Recognition of KdpE by a helical minibinder

A loop tryptophan, offering its broad indole ring as a packing surface, marked one edge of a binding site on the transcriptional regulatory protein KdpE. Its partner was a designed minibinder of 64 residues.

Target sequence: MKRVLVVDDEPQLLRALQINLRAEGYTVTVASNGTEALHLAASRPPDVLVLDLGLPDIDGTEVIRGIRGWSDMPIVVLSARHGSTDKVEALDAGADDYVTKPFGLDELLARLRAVERRSVHAAPGGIIDAGDLHIDLGASTVTRSGERIHLTPREWAVLQALVAHRGRLVTQRELLHSVWGPAYGEEAQYLRVYMAQLRRKLEPDPASPRHLITEAGRGYRFEAAEPTAAPSTAAEEPKADGPSTTPT

Starting binder: MEEKEKLLESAYKDLMRNKVSAREVALAFAKLLRKFKKQGVSKEDLREAFKLYFKYQEEYKAKQ

Predicted structure:
Amino acid sequence: MKRVLVVDDEPQLLRALQINLRAEGYTVTVASNGTEALHLAASRPPDVLVLDLGLPDIDGTEVIRGIRGWSDMPIVVLSARHGSTDKVEALDAGADDYVTKPFGLDELLARLRAVERRSVHAAPGGIIDAGDLHIDLGASTVTRSGERIHLTPREWAVLQALVAHRGRLVTQRELLHSVWGPAYGEEAQYLRVYMAQLRRKLEPDPASPRHLITEAGRGYRFEAAEPTAAPSTAAEEPKADGPSTTPT
Amino acid sequence: MEEKEKLLESAYKDLMRNKVSAREVALAFAKLLRKFKKQGVSKEDLREAFKLYFKYQEEYKAKQ
């Protein structure tokens, strides 16, 4: 049985969500403010957090940041604001998805199922070494210079989708579809946020990525080969990654 | 508020000595923030206390 913590300062909405989510088989805990949410999340960690940003005591983005200090739990944000700035701020703080109020119950349930679905791909076994990165697809782990790197489930899903097509362009639409699901295709801001997070964790210099390459206006590519390696078979045009497309 | 800042710093030092998990650190600080709210601190003071909570939480994680 999945546990959900719902945080919103509107009592009627909290009660409605509690009743409806329980009818769908969730164990529901509620909080009406950010300090209570931080306490409940740490004392009885939920399987997913549903969080309103407009809380009376501290900003909901601060709640997200506080939780990300110790947990990768899925976080779905609710907000009354329609601006792209709020969406970017929530995702940058560590949210997995964003839902604008008013919302239908079916929409929220679909988003909850999407964030819960993340990790059970029976990935084909495989080890990918890329510079100082060691990526184990079977174990869903990555190390950098022998040190385990923590990725959130959504960060892992993005990395896995790129690594599965290593050396090849994955378009923005393909990547959104693969990681967030078939209803997604226009949310380029999600990808920009997650690629920045992945580069910060995995690249020696996030401003000059070696492996997590942006193909401007088109998408992204994972490059396993070292960019400075001189191939011994240069005349054969190896299929490895973008050296054939490097502008220099 | 300076008094609240000293409480957070003292709690951080105690938690470092006891080698608790990052979740236990988060729980201890969450309890303090809730106590401050019950004591009637302003929204501004509560946000300042949270900035310190976030700072100490990150410092603790970096040292583990």

The binder's second and third helices lay against two target helices, one bearing Leu38 and His39 and the other Glu62 and Gly66, with target Trp70 and Asp57 in flanking loops. All structures and effects on binding described here came from computation, not experiment. Each variant was made from, and compared with, the best design so far, called the reference.

(1) Leu33Ala/Tyr53Met was predicted to be a strongly affinity-reducing change. Binder Leu33, in helix 2, had only grazed target Thr35 and Leu38, as Tyr53, in helix 3, had grazed Gly66. The variant had no reliable binding geometry, a loss that such light contacts did not readily explain.

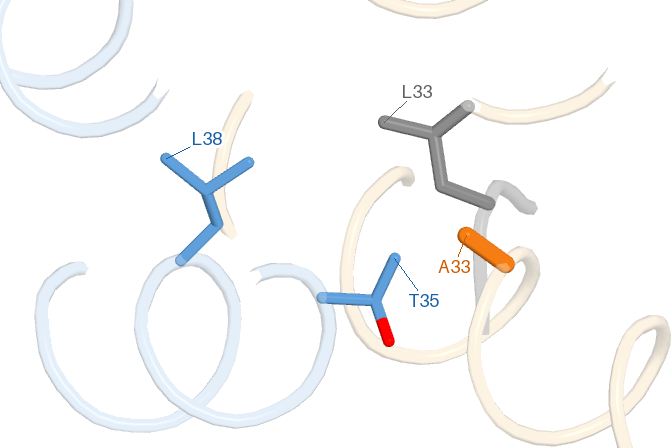
Leu33Ala on the reference pose near Thr35 and Leu38, with the old side chain gray, the new one orange and target residues blue. These views use one predicted model apiece and draw its polar contacts as dashes; a bond that most other predictions lack is treated as absent in the text.

(2) Set against Tyr53Ser/Gln57Tyr, the reference was expected to remain much the better binder. In helix 3, Gln57 had hydrogen-bonded to the backbone of target Gly66 and rested against Gly69. The variant could not be placed with confidence, perhaps because it lacked both that amide and the neighboring ring at position 53.

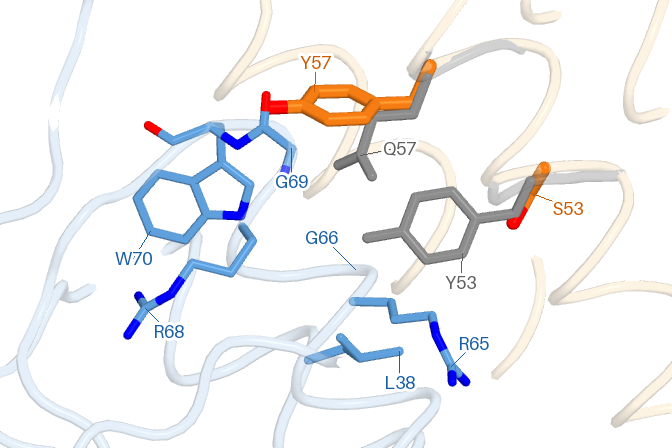
Tyr53Ser/Gln57Tyr on the reference pose, with target Gly66, Gly69 and Trp70.

(3) Arg23Phe/Lys37Arg fell far short of the reference in predicted binding. At one end of helix 2, Arg23 had hydrogen-bonded to the backbone of target Ala42 and lain against Pro45 and Trp70. At the other, Lys37 had formed a hydrogen bond to target Asn33 and a salt bridge with Asp57. No dependable complex emerged. Arginine preserved the charge at 37, so the lost donor at 23 seemed the likelier cause.

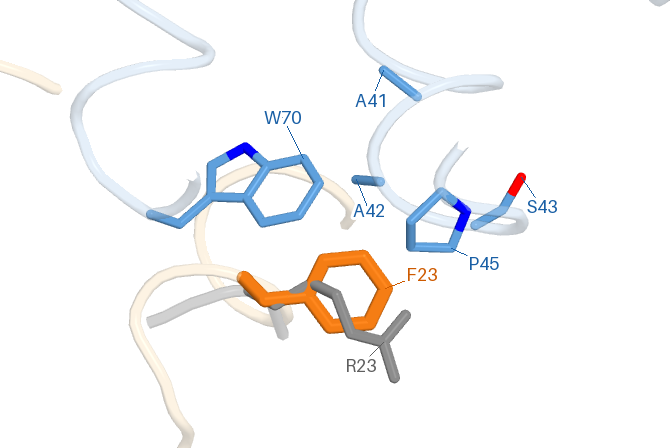
Arg23Phe on the reference pose, with target Ala42, Pro45 and Trp70.

(4) Here Arg23Leu/Phe50Trp sharply lowered computed binding and left the pose uncertain. Phe50, in helix 3, had sat against target Leu38, Glu62 and Gly66. The larger indole may have crowded them, while the leucine side chain at 23 could not hydrogen-bond to target Ala42.

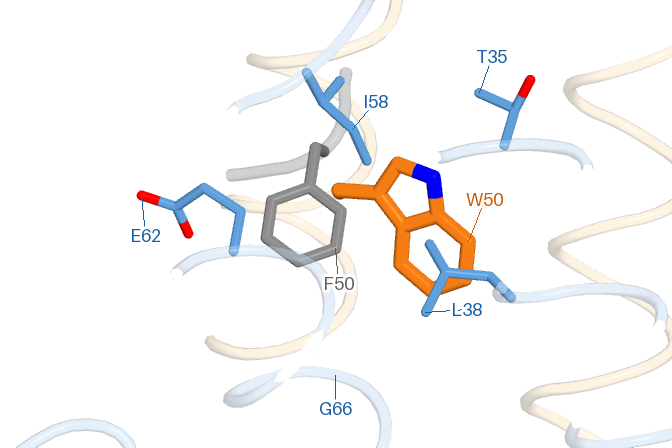
Phe50Trp on the reference pose, with target Leu38, Ile58, Glu62 and Gly66.

(5) Leu27His was an affinity-reducing change in the model. Leu27, in helix 2, had covered target His39, Ala42 and Ser43, whereas the variant found no convincing position. This single mutation suggested that the patch suited an aliphatic side chain better than a polar ring.

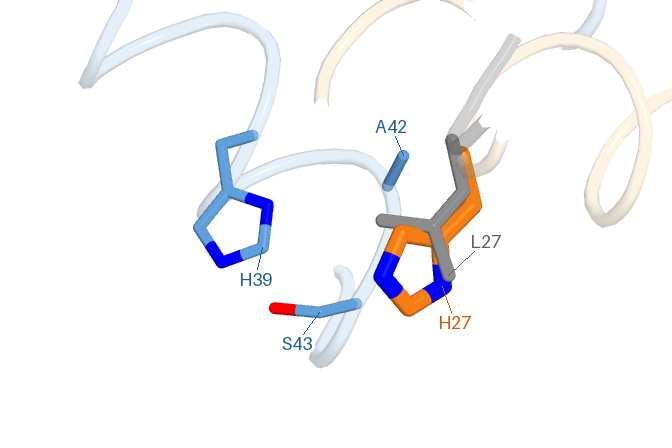
Leu27His beside target His39, Ala42 and Ser43.

(6) With Leu15Gly/Lys37Arg, the reference was predicted to be outperformed by a wide margin, and both mutations were carried forward. Arg37 kept the salt bridge to target Asp57 and exchanged the Asn33 hydrogen bond for packing against Asn33 and Thr35, while binder Tyr53 settled onto target Gly66. Position 15, in helix 1, made no lasting target contact before or after. The broader guanidinium group was a plausible source of the gain, although the two mutations were not separated.

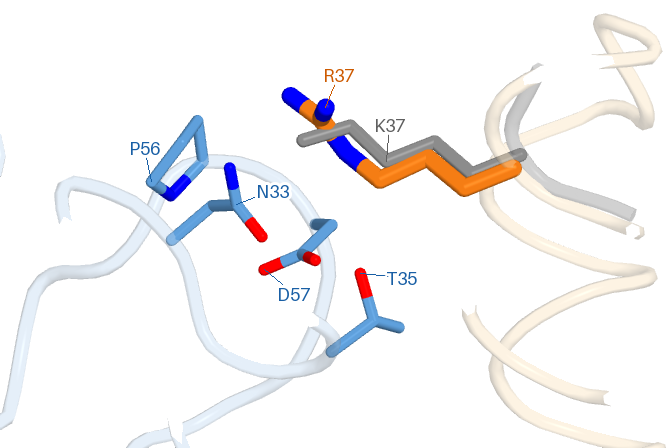
Lys37Arg beside target Asn33, Thr35, Pro56 and Asp57.

(7) Phe50Met outperformed the reference in computed binding and was retained. Methionine kept the ring's contacts with target Leu38, Ile58 and Glu62 but gave up Gly66. Binder Phe54 now reached Glu62, and Gln57 recovered the hydrogen bond to Gly66 seen in the starting design. A flexible, still hydrophobic side chain may have let helix 3 seat more comfortably.

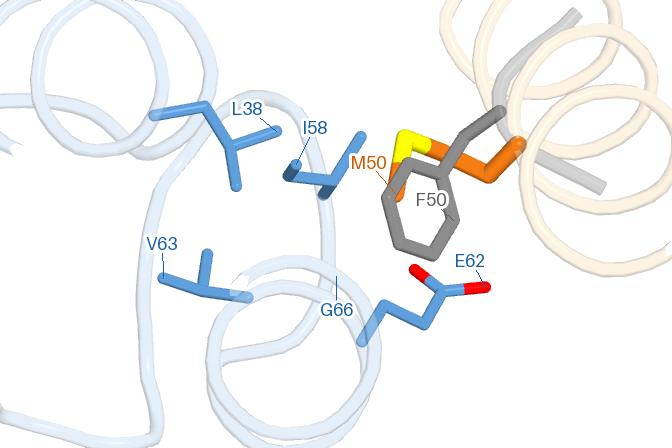
Phe50Met beside target Leu38, Ile58, Glu62 and Gly66.

(8) Ala26Tyr/Gln57Thr greatly lowered modelled binding, and the binder took a different pose. Ala26, in helix 2, had rested on target Trp70, but the tyrosine lay against Leu38 and Ile58. Thr57 kept none of glutamine's contacts with target Gly66 and Gly69. Excess bulk at one position and insufficient reach at the other could both have contributed.

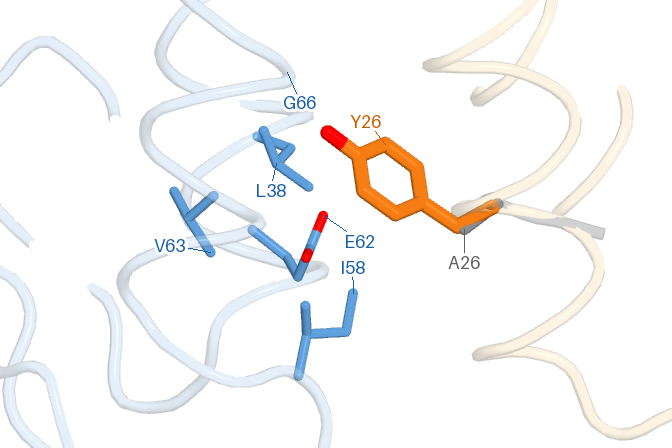
Ala26Tyr near target Leu38, Ile58 and Glu62, with the old binder laid onto the new pose.

(9) Arg23Met/Tyr53Met was computed to be a strongly affinity-reducing change. In a rearranged complex, Met23 met target Thr35 and Ile58 in place of Ala42, Pro45 and Trp70, and position 53 lost its contact with target Gly66. Either the arginine or the tyrosine may have helped to fix the original orientation.

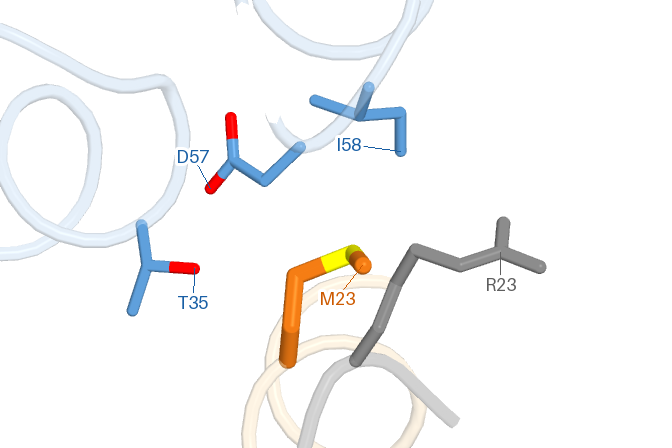
Arg23Met near target Thr35, Asp57 and Ile58, with the old binder laid onto the new pose.

(10) Against Ala30Leu/Met50His, the reference stayed by far the better predicted binder. Ala30, in helix 2, had fitted against target Leu38 and His39, of which leucine kept only Leu38. The binder shifted, and His50 left the patch around target Ile58 to touch Trp70 and hydrogen-bond to the Gly66 backbone. That new bond apparently did not repay the lost packing.

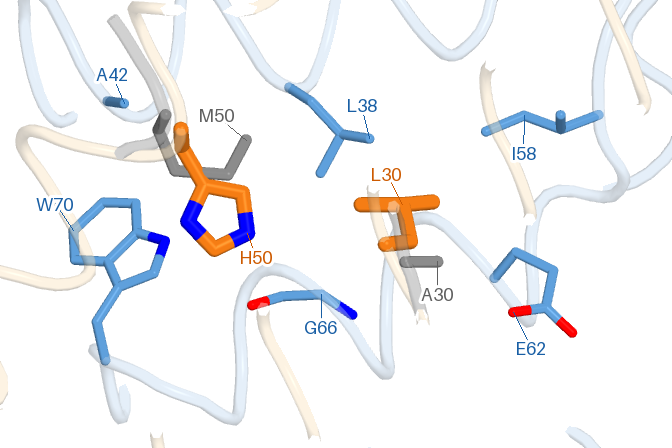
Ala30Leu/Met50His near target Leu38, Gly66 and Trp70, with the old binder laid onto the new pose.

(11) Assessed alone, Ala30Leu greatly underperformed the reference in predicted binding. No well-defined complex remained, even with Met50 intact. The close approach of helix 2 to target Leu38 and His39 probably left room for a methyl group and little more.

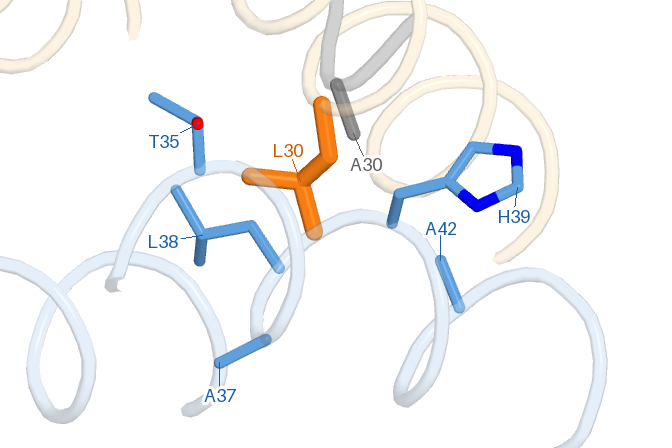
Ala30Leu on the reference pose, with target Thr35, Leu38, His39 and Ala42.

(12) Here Leu46Lys/Gln57Ser lowered expected binding steeply. Leu46, in helix 3, had leaned on target Asp57 and Ile58, which lysine merely brushed, forming no salt bridge despite its charge. The short Ser57 lost the hydrogen bond to target Gly66 and scarcely reached Gly69. New contacts from binder Phe54 to target Gly66, and from binder Lys61 to target His150, did not compensate.

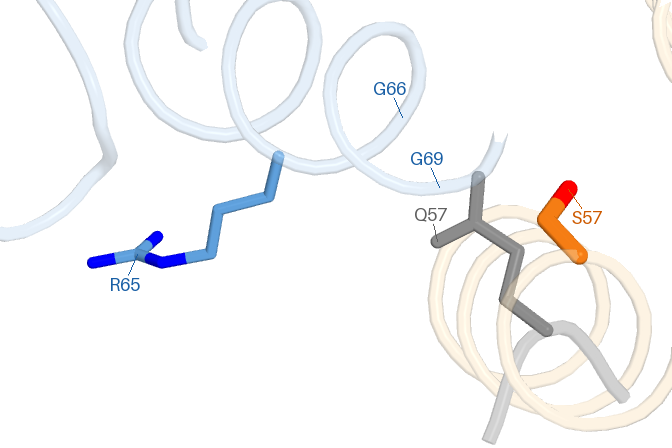
Gln57Ser beside target Arg65, Gly66 and Gly69.

(13) Arg47His/Met50Lys was predicted to reduce affinity severely, and its placement was unreliable. Arg47, in helix 3, had formed a salt bridge with target Glu62, which a mostly neutral histidine was unlikely to sustain. Lysine at 50 would also have brought a charge against hydrophobic target Leu38 and Ile58.

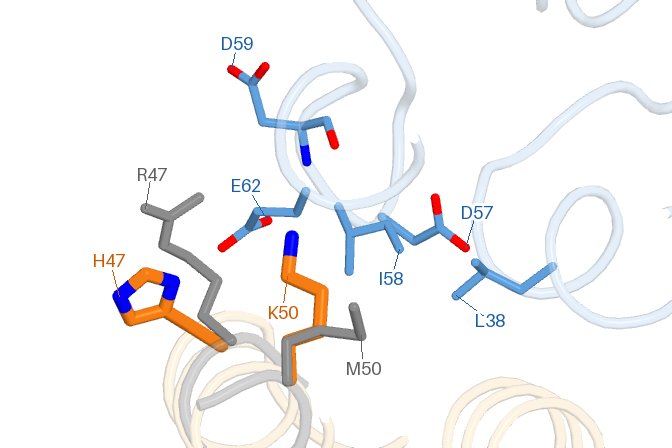
Arg47His/Met50Lys on the reference pose, with target Leu38, Ile58 and Glu62.

(14) Compared with Arg23Phe/Phe54Lys, the reference was expected to bind far better. Phe54, in helix 3, had lain along target Glu62 and Arg65, and the variant adopted no trustworthy pose. Losing that ring may have mattered, as may losing the hydrogen bond from Arg23 to target Ala42.

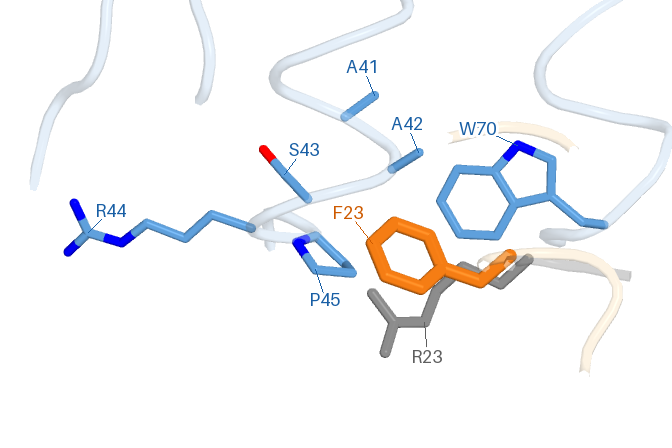
Arg23Phe on the reference pose, with target Ala42, Arg44, Pro45 and Trp70.

(15) Arg34Asp/Arg47Lys outperformed the reference in modelled binding, and both mutations were kept. In helix 2, Arg34 had hydrogen-bonded to target His39, whereas the shorter Asp34 bonded to Thr35. Binder Lys31 came back against His39, and Arg37 gained hydrogen bonds to target Asn33 and Thr35. This polar network may have outweighed the lost salt bridge to target Glu62, which Lys47 only skimmed.

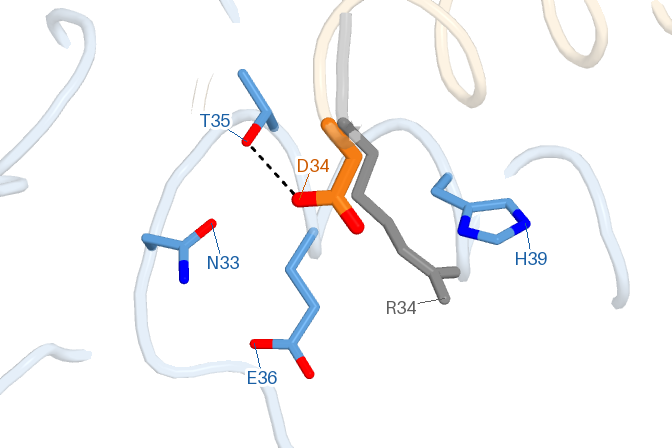
Arg34Asp beside target Asn33, Thr35, Glu36 and His39.

The best design was therefore Leu15Gly/Arg34Asp/Lys37Arg/Arg47Lys/Phe50Met. It had a confidently modelled interface and was predicted to bind far better than the starting design.

Final binder: MEEKEKLLESAYKDGMRNKVSAREVALAFAKLLDKFRKQGVSKEDLKEAMKLYFKYQEEYKAKQ

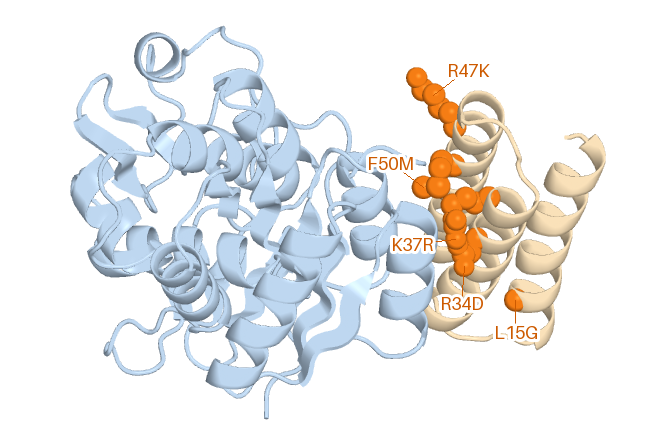
The final complex, with the target pale blue, the binder pale orange and side chains that differ from the start as orange spheres.

Along helix 2, the predictions favored polar anchors on either side of a compact nonpolar center. Arg23 joined the target's Ala42 backbone and Trp70, while Asp34 and Arg37 together engaged target Asn33, Thr35 and Asp57. Between them lay small alanines at 26 and 30 and an aliphatic leucine at 27. Along helix 3, the preference was for flexible, hydrophobic Met50 against target Leu38 and Ile58, aromatic rings at 53 and 54, and a glutamine at 57 long enough to reach the target's Gly66 backbone.

Single mutations gave the firmest guidance: the predictions favored methionine over phenylalanine at 50, and disfavored histidine at 27 and the bulk of leucine at 30. The remaining preferences rested on paired mutations. With that caution, the predictions argued against replacing Arg23, Gln57 or the two aromatic rings, enlarging Ala26, shortening Leu33, charging position 46, or putting a polar or oversized side chain at 50.